Designing a nanobody against a DUF2624 domain-containing protein

The target, a DUF2624 domain-containing protein from Caldibacillus debilis: MGFLENLIQMKLKTATGKDVMKISRAFELGINEAAAEKIAAYLRKNPVNILNHSDRLKLVKEISRIAGEQPAKKIYRILSELTR

The starting nanobody (both chains numbered sequentially): QVQLQESGGGLVQAGGSLRLSCAASGNISSSYAAGWYRQAPGKEREFVAGIFLEGLEAYADSVKGRFTISRDNAKNTVYLQMNSLKPEDTAVYYCAVDLSRNLGGAGENEYWGQGTQVTVSS

In silico complex, binder last:
């Protein structure tokens, strides 16, 4: 397991609303603080294997429900490039 | 090519502090991740701390609250501040950076230092 992969997987298990807000600002996602906290809670409760395509789709669907289609599309592209 | 040089290791008494530095040759200002692993004799290499993007940090449970990772992009340097050191922290500490844009190139754009010995005596 590579260093970047290990770091990401460990962070997903302990995600906070602040973590999601940092990602939102860095990639200009426009996710508000309330939505960020809901996304973080989802990640902590639902283990995500980012290398698993089905897990990525489930995550993106949930982000769409919480924060809307545009942030979800952007995150899908980021995850697709990250796992290419 | 990137080369990493760790410094700041050494012998310290329990309860003491050390600050490890990892200086990178070449321009790594756009690196996606940097961090520290350690390996004690007879054990597998284990994750210690990592920093990712603008201050997303992760720590192993065994060092949480005692160790702090930071990065100075202008100096291409990653730091590990180790406080309240315990004999159990004795290990070779390795710096790593990952310049990959994706996870698919396992190890192809991942760079590791040679390691620096940290020894914590009781």
């Amino acid at each position: 397991m590579g260093f970047l992969e290990n770091l990401i997987q460990m962070k997903l298990k302990t995600a906070t609303g602040k973590d999601v807000m940092k990602i939102s600002r860095a990639f200009e996602l426009g996710i508000n603080e309330a939505a960020a906290e809901k996304i973080a809670a989802y990640l902590r409760k639902n283990p995500v294997n980012i290398l698993n395509h089905s897990d990525r789709l489930k995550l993106v669907k949930e982000i769409s429900r919480i924060a809307g289609e545009q942030p979800a599309k952007k995150i899908y592209r980021i995850l697709s490039e990250l796992t290419r | 090519q990137v080369q990493l040089q760790e410094s700041g290791g050494g012998l310290v008494q329990a309860g003491g502090s050390l600050r490890l530095s990892c200086a990178a040759s070449g321009n790594i200002s756009s690196s996606y991740a940097a961090g520290w692993y350690r390996q004690a004799p007879g054990k597998e290499r284990e994750f210690v701390a990592g920093i990712f993007l603008e201050g997303l940090e992760a720590y192993a449970d065994s060092v949480k609250g005692r160790f702090t990772i930071s990065r100075d992009n202008a100096k291409n340097t990653v730091y590990l501040q180790m406080n309240s050191l315990k004999p159990e922290d004795t290990a070779v500490y390795y710096c790593a950076v990952d310049l990959s844009r994706n996870l698919g190139g396992a190890g192809e754009n991942e760079y590791w230092g040679q390691g620096t010995q940290v020894t914590v005596s009781s």

All structures and binding effects below came from computational prediction, not laboratory testing.

1. The first variant was A33K/R101Y. A33 in CDR1 sat against target F3, and R101 in CDR3 grazed target L82. After these edits, the binder was predicted to bind more loosely, so the starting design remained the parent sequence. No reliable bound arrangement emerged. A long, charged lysine may have suited the space beside F3 poorly, though neither edit was tested alone.

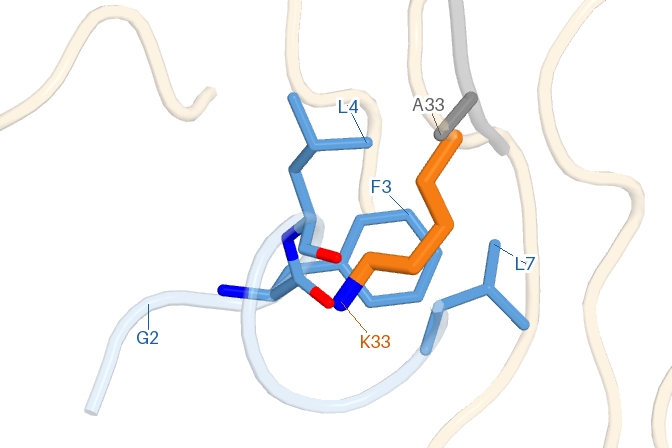
A33K near target G2, F3, L4 and L7, with the old side chain gray, the new one orange and target residues blue. Each close-up shows one of several predicted models, with close polar atoms joined by dashes; the description keeps to bonds found in a majority of the models.

2. G35K/L56I changed a CDR1 glycine that brushed target F3 and a CDR2 leucine lying against target D19, K22 and I23. The pair gave a weaker predicted interaction than the parent sequence, and the model could not place the binder confidently. Lysine may have crowded F3, or isoleucine's earlier branching may have spoiled the fit at 56.

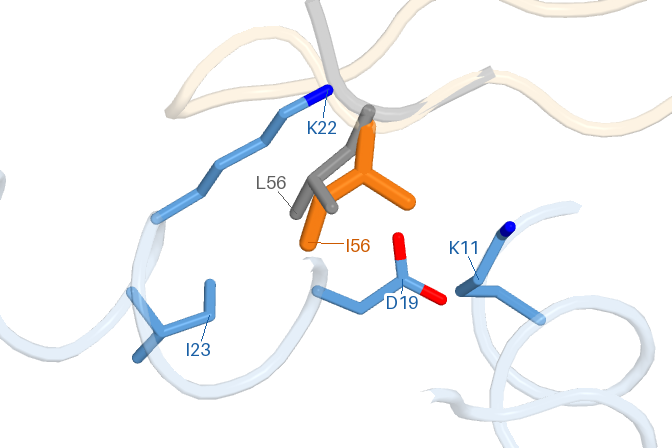
L56I with target K11, D19, K22 and I23.

3. In G50S/N102D, the CDR2 glycine had lightly touched target L7, and the CDR3 asparagine had rested on target L82. Predicted target engagement fell, again without a dependable complex. Both edits put more polar groups beside leucines, a plausible cost.

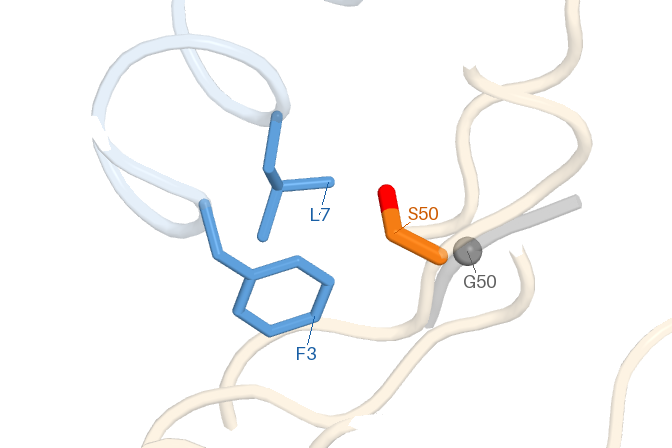
G50S beside target F3 and L7.

4. A33M/A34I enlarged two CDR1 alanines, the first pressed against target F3 and the second just reaching it. With these edits, the target was expected to be held more weakly, and the binding mode became uncertain. Position 33 had now been enlarged with both a charged and a hydrophobic residue, hinting that room was limited.

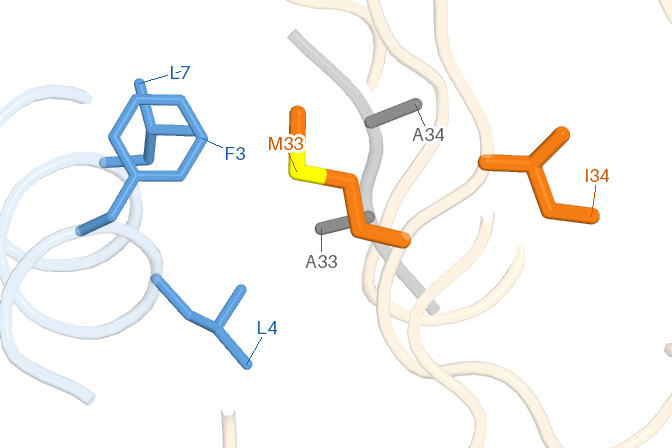
A33M/A34I near target F3, L4 and L7.

5. S31I/G105R altered a CDR1 and a CDR3 position, neither in steady contact with the target. After the edits, the binder was predicted to bind tighter, and this became the parent sequence. The new side chains made no steady contacts either, but binder Y32 gained target L4, and binder F52 gained target I8 and K11. The benefit may have been indirect, through loop shape.

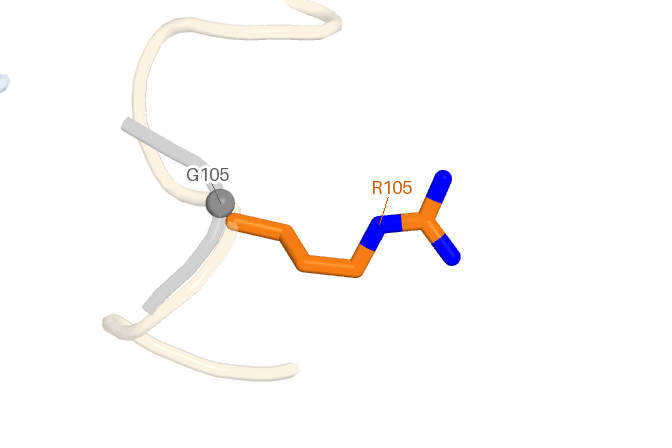
G105R, with no target residue close enough to draw.

6. Next came A34M/D98Q. A34 skimmed target F3 and L7, while D98 in CDR3 lay against target L4. This variant formed a stronger modelled interaction and became the parent sequence. Q98 contacted both F3 and L4, M34 only brushed F3, and binder L53 picked up target I23. Removing a charge beside two hydrophobic residues probably helped, although the edits were not separated.

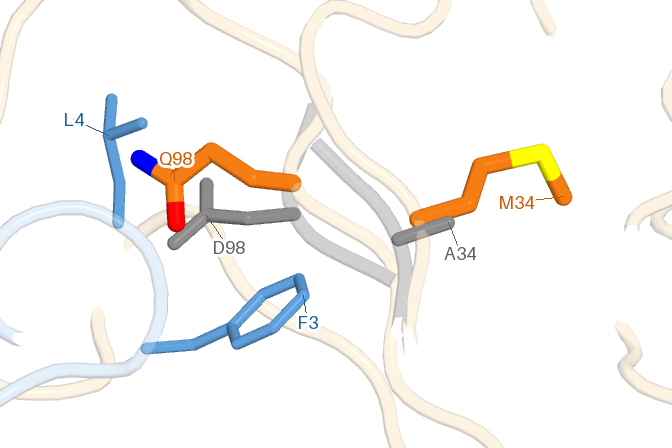
A34M/D98Q with target F3 and L4.

7. Y32F/E54G removed the hydroxyl from a tyrosine resting on target L4 and the side chain from a CDR2 glutamate touching target A26. Computed engagement dropped below that of the parent sequence. F32 kept L4 and added target L82, but G54 merely grazed target K22. Despite gains elsewhere, binder L53 lost target I23 and binder L103 lost target E5. Glycine may have loosened CDR2.

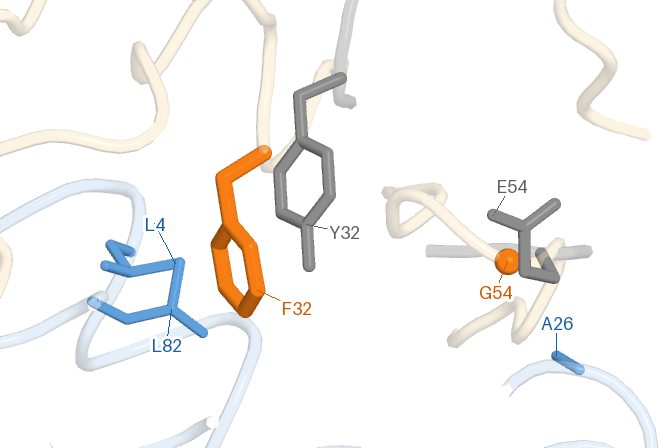
Y32F/E54G with target L4, A26 and L82.

8. M34Y/E54Q/N102S/L103G touched all three loops. M34 brushed target F3, E54 met target A26, and N102 hydrogen-bonded to the backbone of target E81. L103 lay against target L4, E5 and L82, with a backbone hydrogen bond to L82. The predicted hold on the target weakened. Y34 made only light contacts and Q54 added target F27, but S102 and G103 had no steady partners. Losing that CDR3 anchor likely outweighed a new salt bridge from binder R101 to target E5.

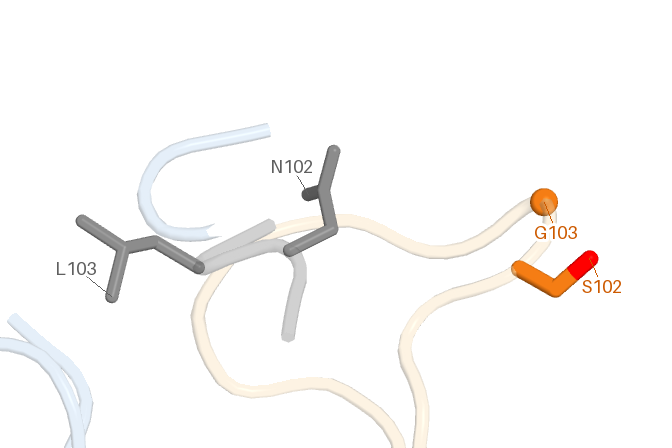
N102S/L103G, with no target residue near enough to show.

9. Y32F/G104S changed the tyrosine on target L4 and a CDR3 glycine with no steady contact. After these edits, the binder was predicted to bind about as before, and the parent sequence stayed. F32 kept L4, and S104 hydrogen-bonded to the backbone of target T83 and R84. The tyrosine hydroxyl looked dispensable, and bonds to a probably mobile chain end may have been worth little.

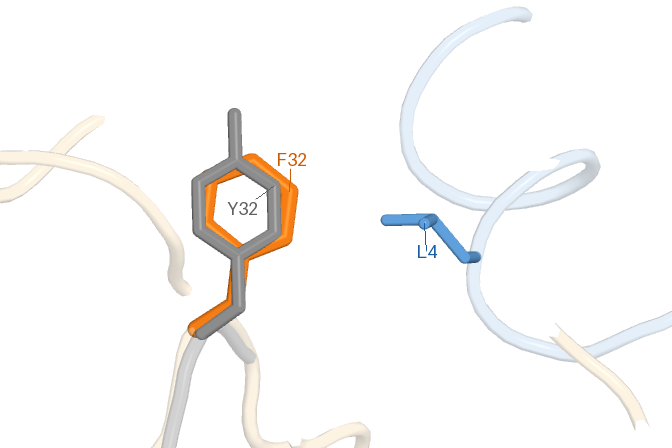
Y32F beside target L4.

10. E57T/G104S paired the same glycine edit with one at CDR2 E57, whose backbone hydrogen-bonded to target K11. The modelled interaction roughly matched that of the parent sequence, which was retained. S104 bonded to the backbone of target R84, and T57 preserved the K11 bond, as one might expect of a contact made through the main chain.

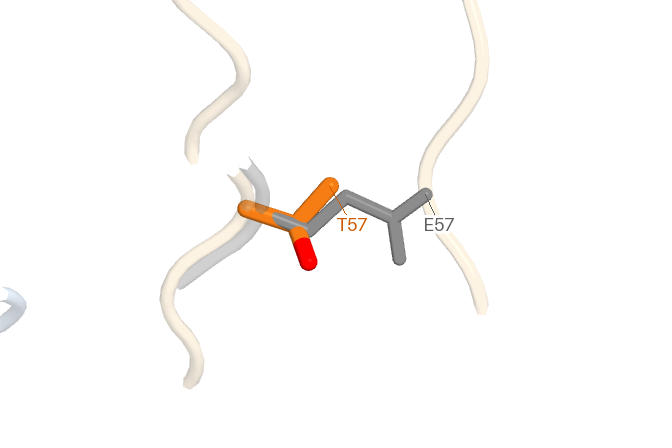
E57T, with no target residue within drawing range.

11. Y32Q/L53Q/L56R/L103Y replaced four packing residues. Y32 touched target L4, L53 touched I23, L56 spanned D19, K22 and I23, and L103 covered L4, E5 and L82. Predicted engagement fell sharply, leaving no trustworthy complex. Adding polar groups at so many hydrophobic contacts was probably too much, and R56 would have brought positive charge near target K11 and K22.

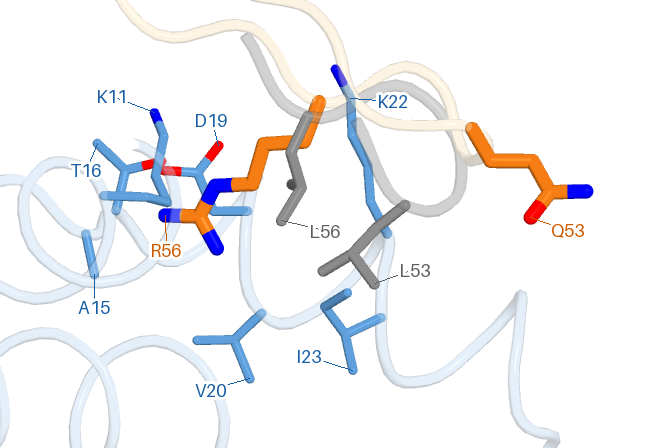
L53Q/L56R with target residues including K11, D19, K22 and I23.

12. Y32F/L56Y again changed the tyrosine on target L4 and the leucine across target D19, K22 and I23. The target was expected to be held far more weakly. F32 kept L4, but Y56 retained only K22, and binder F52, L53 and E54 lost target K11, I23 and A26, respectively. Since Y32F had been tolerated in variant 9, the likelier cause was the bulky ring at 56 displacing CDR2.

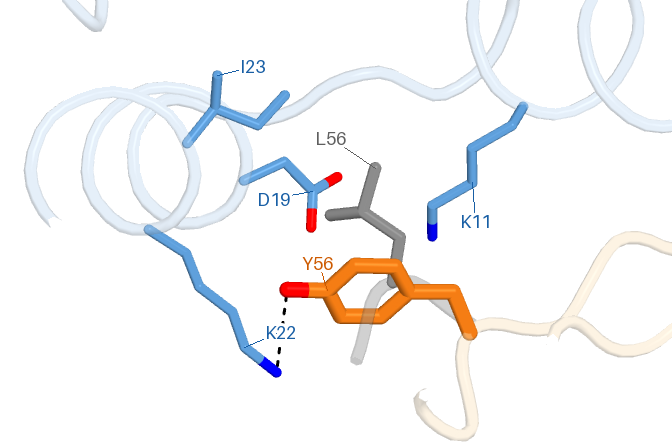
L56Y among target K11, D19, K22 and I23.

13. In A33G/G55D, the alanine had sat on target F3, and the CDR2 glycine had made a backbone hydrogen bond to target K22. After the edits, the binder was predicted to bind more loosely. D55 kept that bond and added a salt bridge to K22, but G33 only skimmed target F3 and L4, and binder Y32, L53 and E54 each lost a contact. Alanine's methyl group may have been just the size needed against F3.

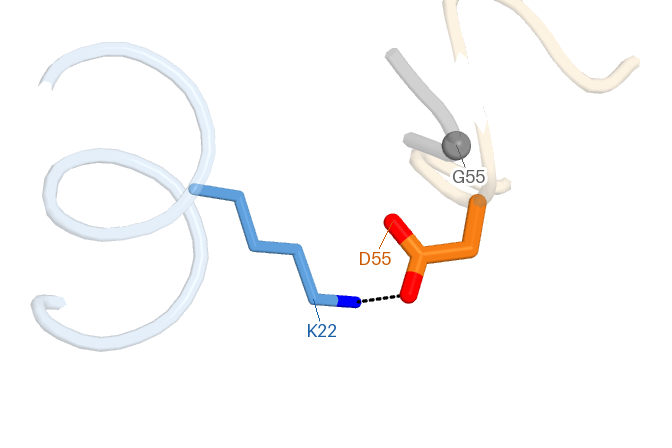
G55D beside target K22.

14. L53G/G104S removed the CDR2 leucine touching target I23 and revisited the glycine that lacked a steady partner. The variant gave a stronger predicted interaction and became the parent sequence. G53 made no steady contact, but binder E54 took over I23 and binder A58 met target K11. S104 lay against target R84 and bonded to its backbone. Two earlier G104S variants had been neutral, so L53G may have let CDR2 settle better, though it was never isolated.

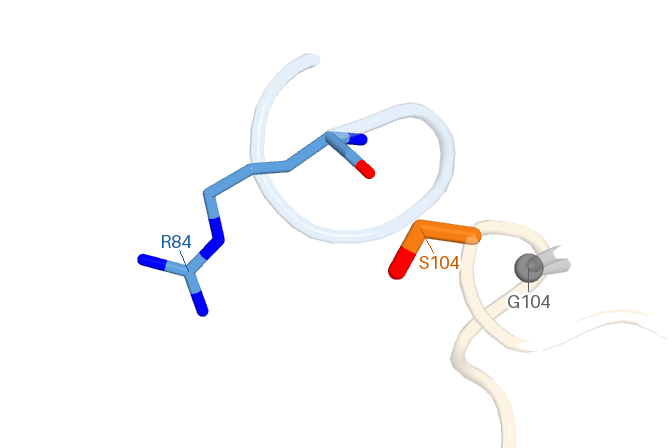
G104S beside target R84.

15. Y32F/G55D/E57T/A58V combined three familiar edits with a new one. Y32 touched target L4, the G55 and E57 backbones bonded to target K22 and K11, and A58 rested on target M10 and K11. Predicted engagement improved greatly, making this the parent sequence. F32 added target A26 and F27, D55 traded the backbone bond for a salt bridge to K22, T57 kept its bond, and V58 extended to target L7. Binder R101 reached target A26 and E28, while binder Y37 and E54 lost contacts. Fuller hydrophobic coverage and charge pairing plausibly worked together, but no single edit could be credited.

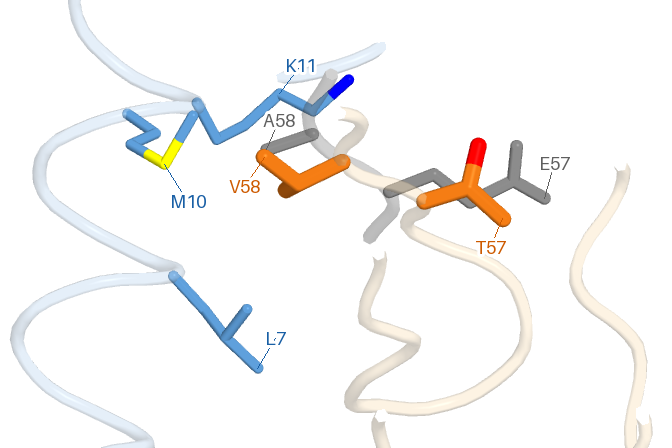
E57T/A58V with target L7, M10 and K11.

16. G35A/G50D gave side chains to the glycines grazing target F3 and L7, respectively. The modelled hold on the target became far weaker, with no credible bound arrangement, and the edits were dropped. Every variant that replaced either glycine had lost its placement, suggesting that these positions left room for the target's helix.

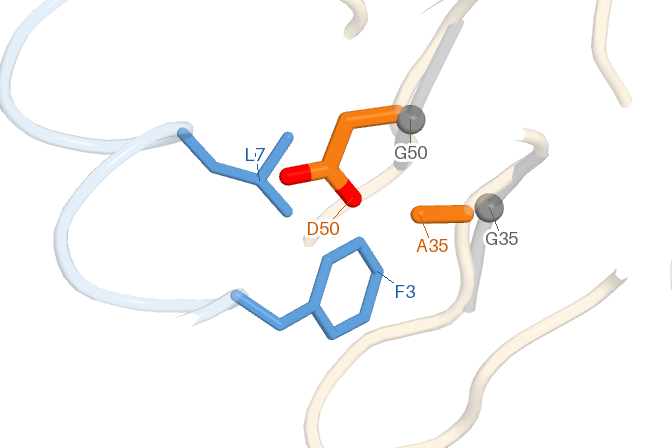
G35A/G50D near target F3 and L7.

The best design was variant 15, predicted to bind far better than the start, with a confidently modelled interface. It carried S31I/Y32F/A34M/L53G/G55D/E57T/A58V/D98Q/G104S/G105R.

Final sequence: QVQLQESGGGLVQAGGSLRLSCAASGNISSIFAMGWYRQAPGKEREFVAGIFGEDLTVYADSVKGRFTISRDNAKNTVYLQMNSLKPEDTAVYYCAVQLSRNLSRAGENEYWGQGTQVTVSS

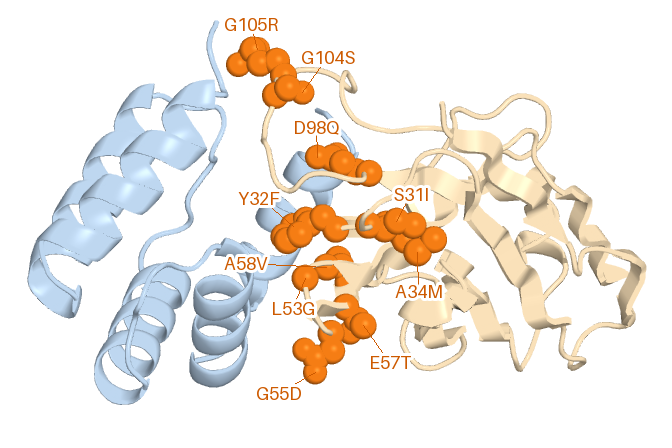
The final complex, with the target pale blue, the binder pale orange and side chains that differ from the start as orange spheres.

Overall, the predictions favored close, mostly hydrophobic coverage of the target helix bearing F3, L4, L7, I8 and M10. Target F3 was cradled by binder A33, Y37, A96 and E110. The rest of that face was covered by aromatic F32, F47 and F52, aliphatic V58 and L103, and uncharged Q98. Leucine suited binder position 56, against target K11, D19, K22 and I23. Around this core, the favored design paired binder D55 with target K22 and binder R101 with target E28, and bonded to target K11 through the backbone at 57.

Although edits always came in groups, the predictions argued against replacing binder G35 or G50, making A33 larger or smaller, putting a bulky residue at 56, or giving up L103. A new salt bridge did not make up for lost packing.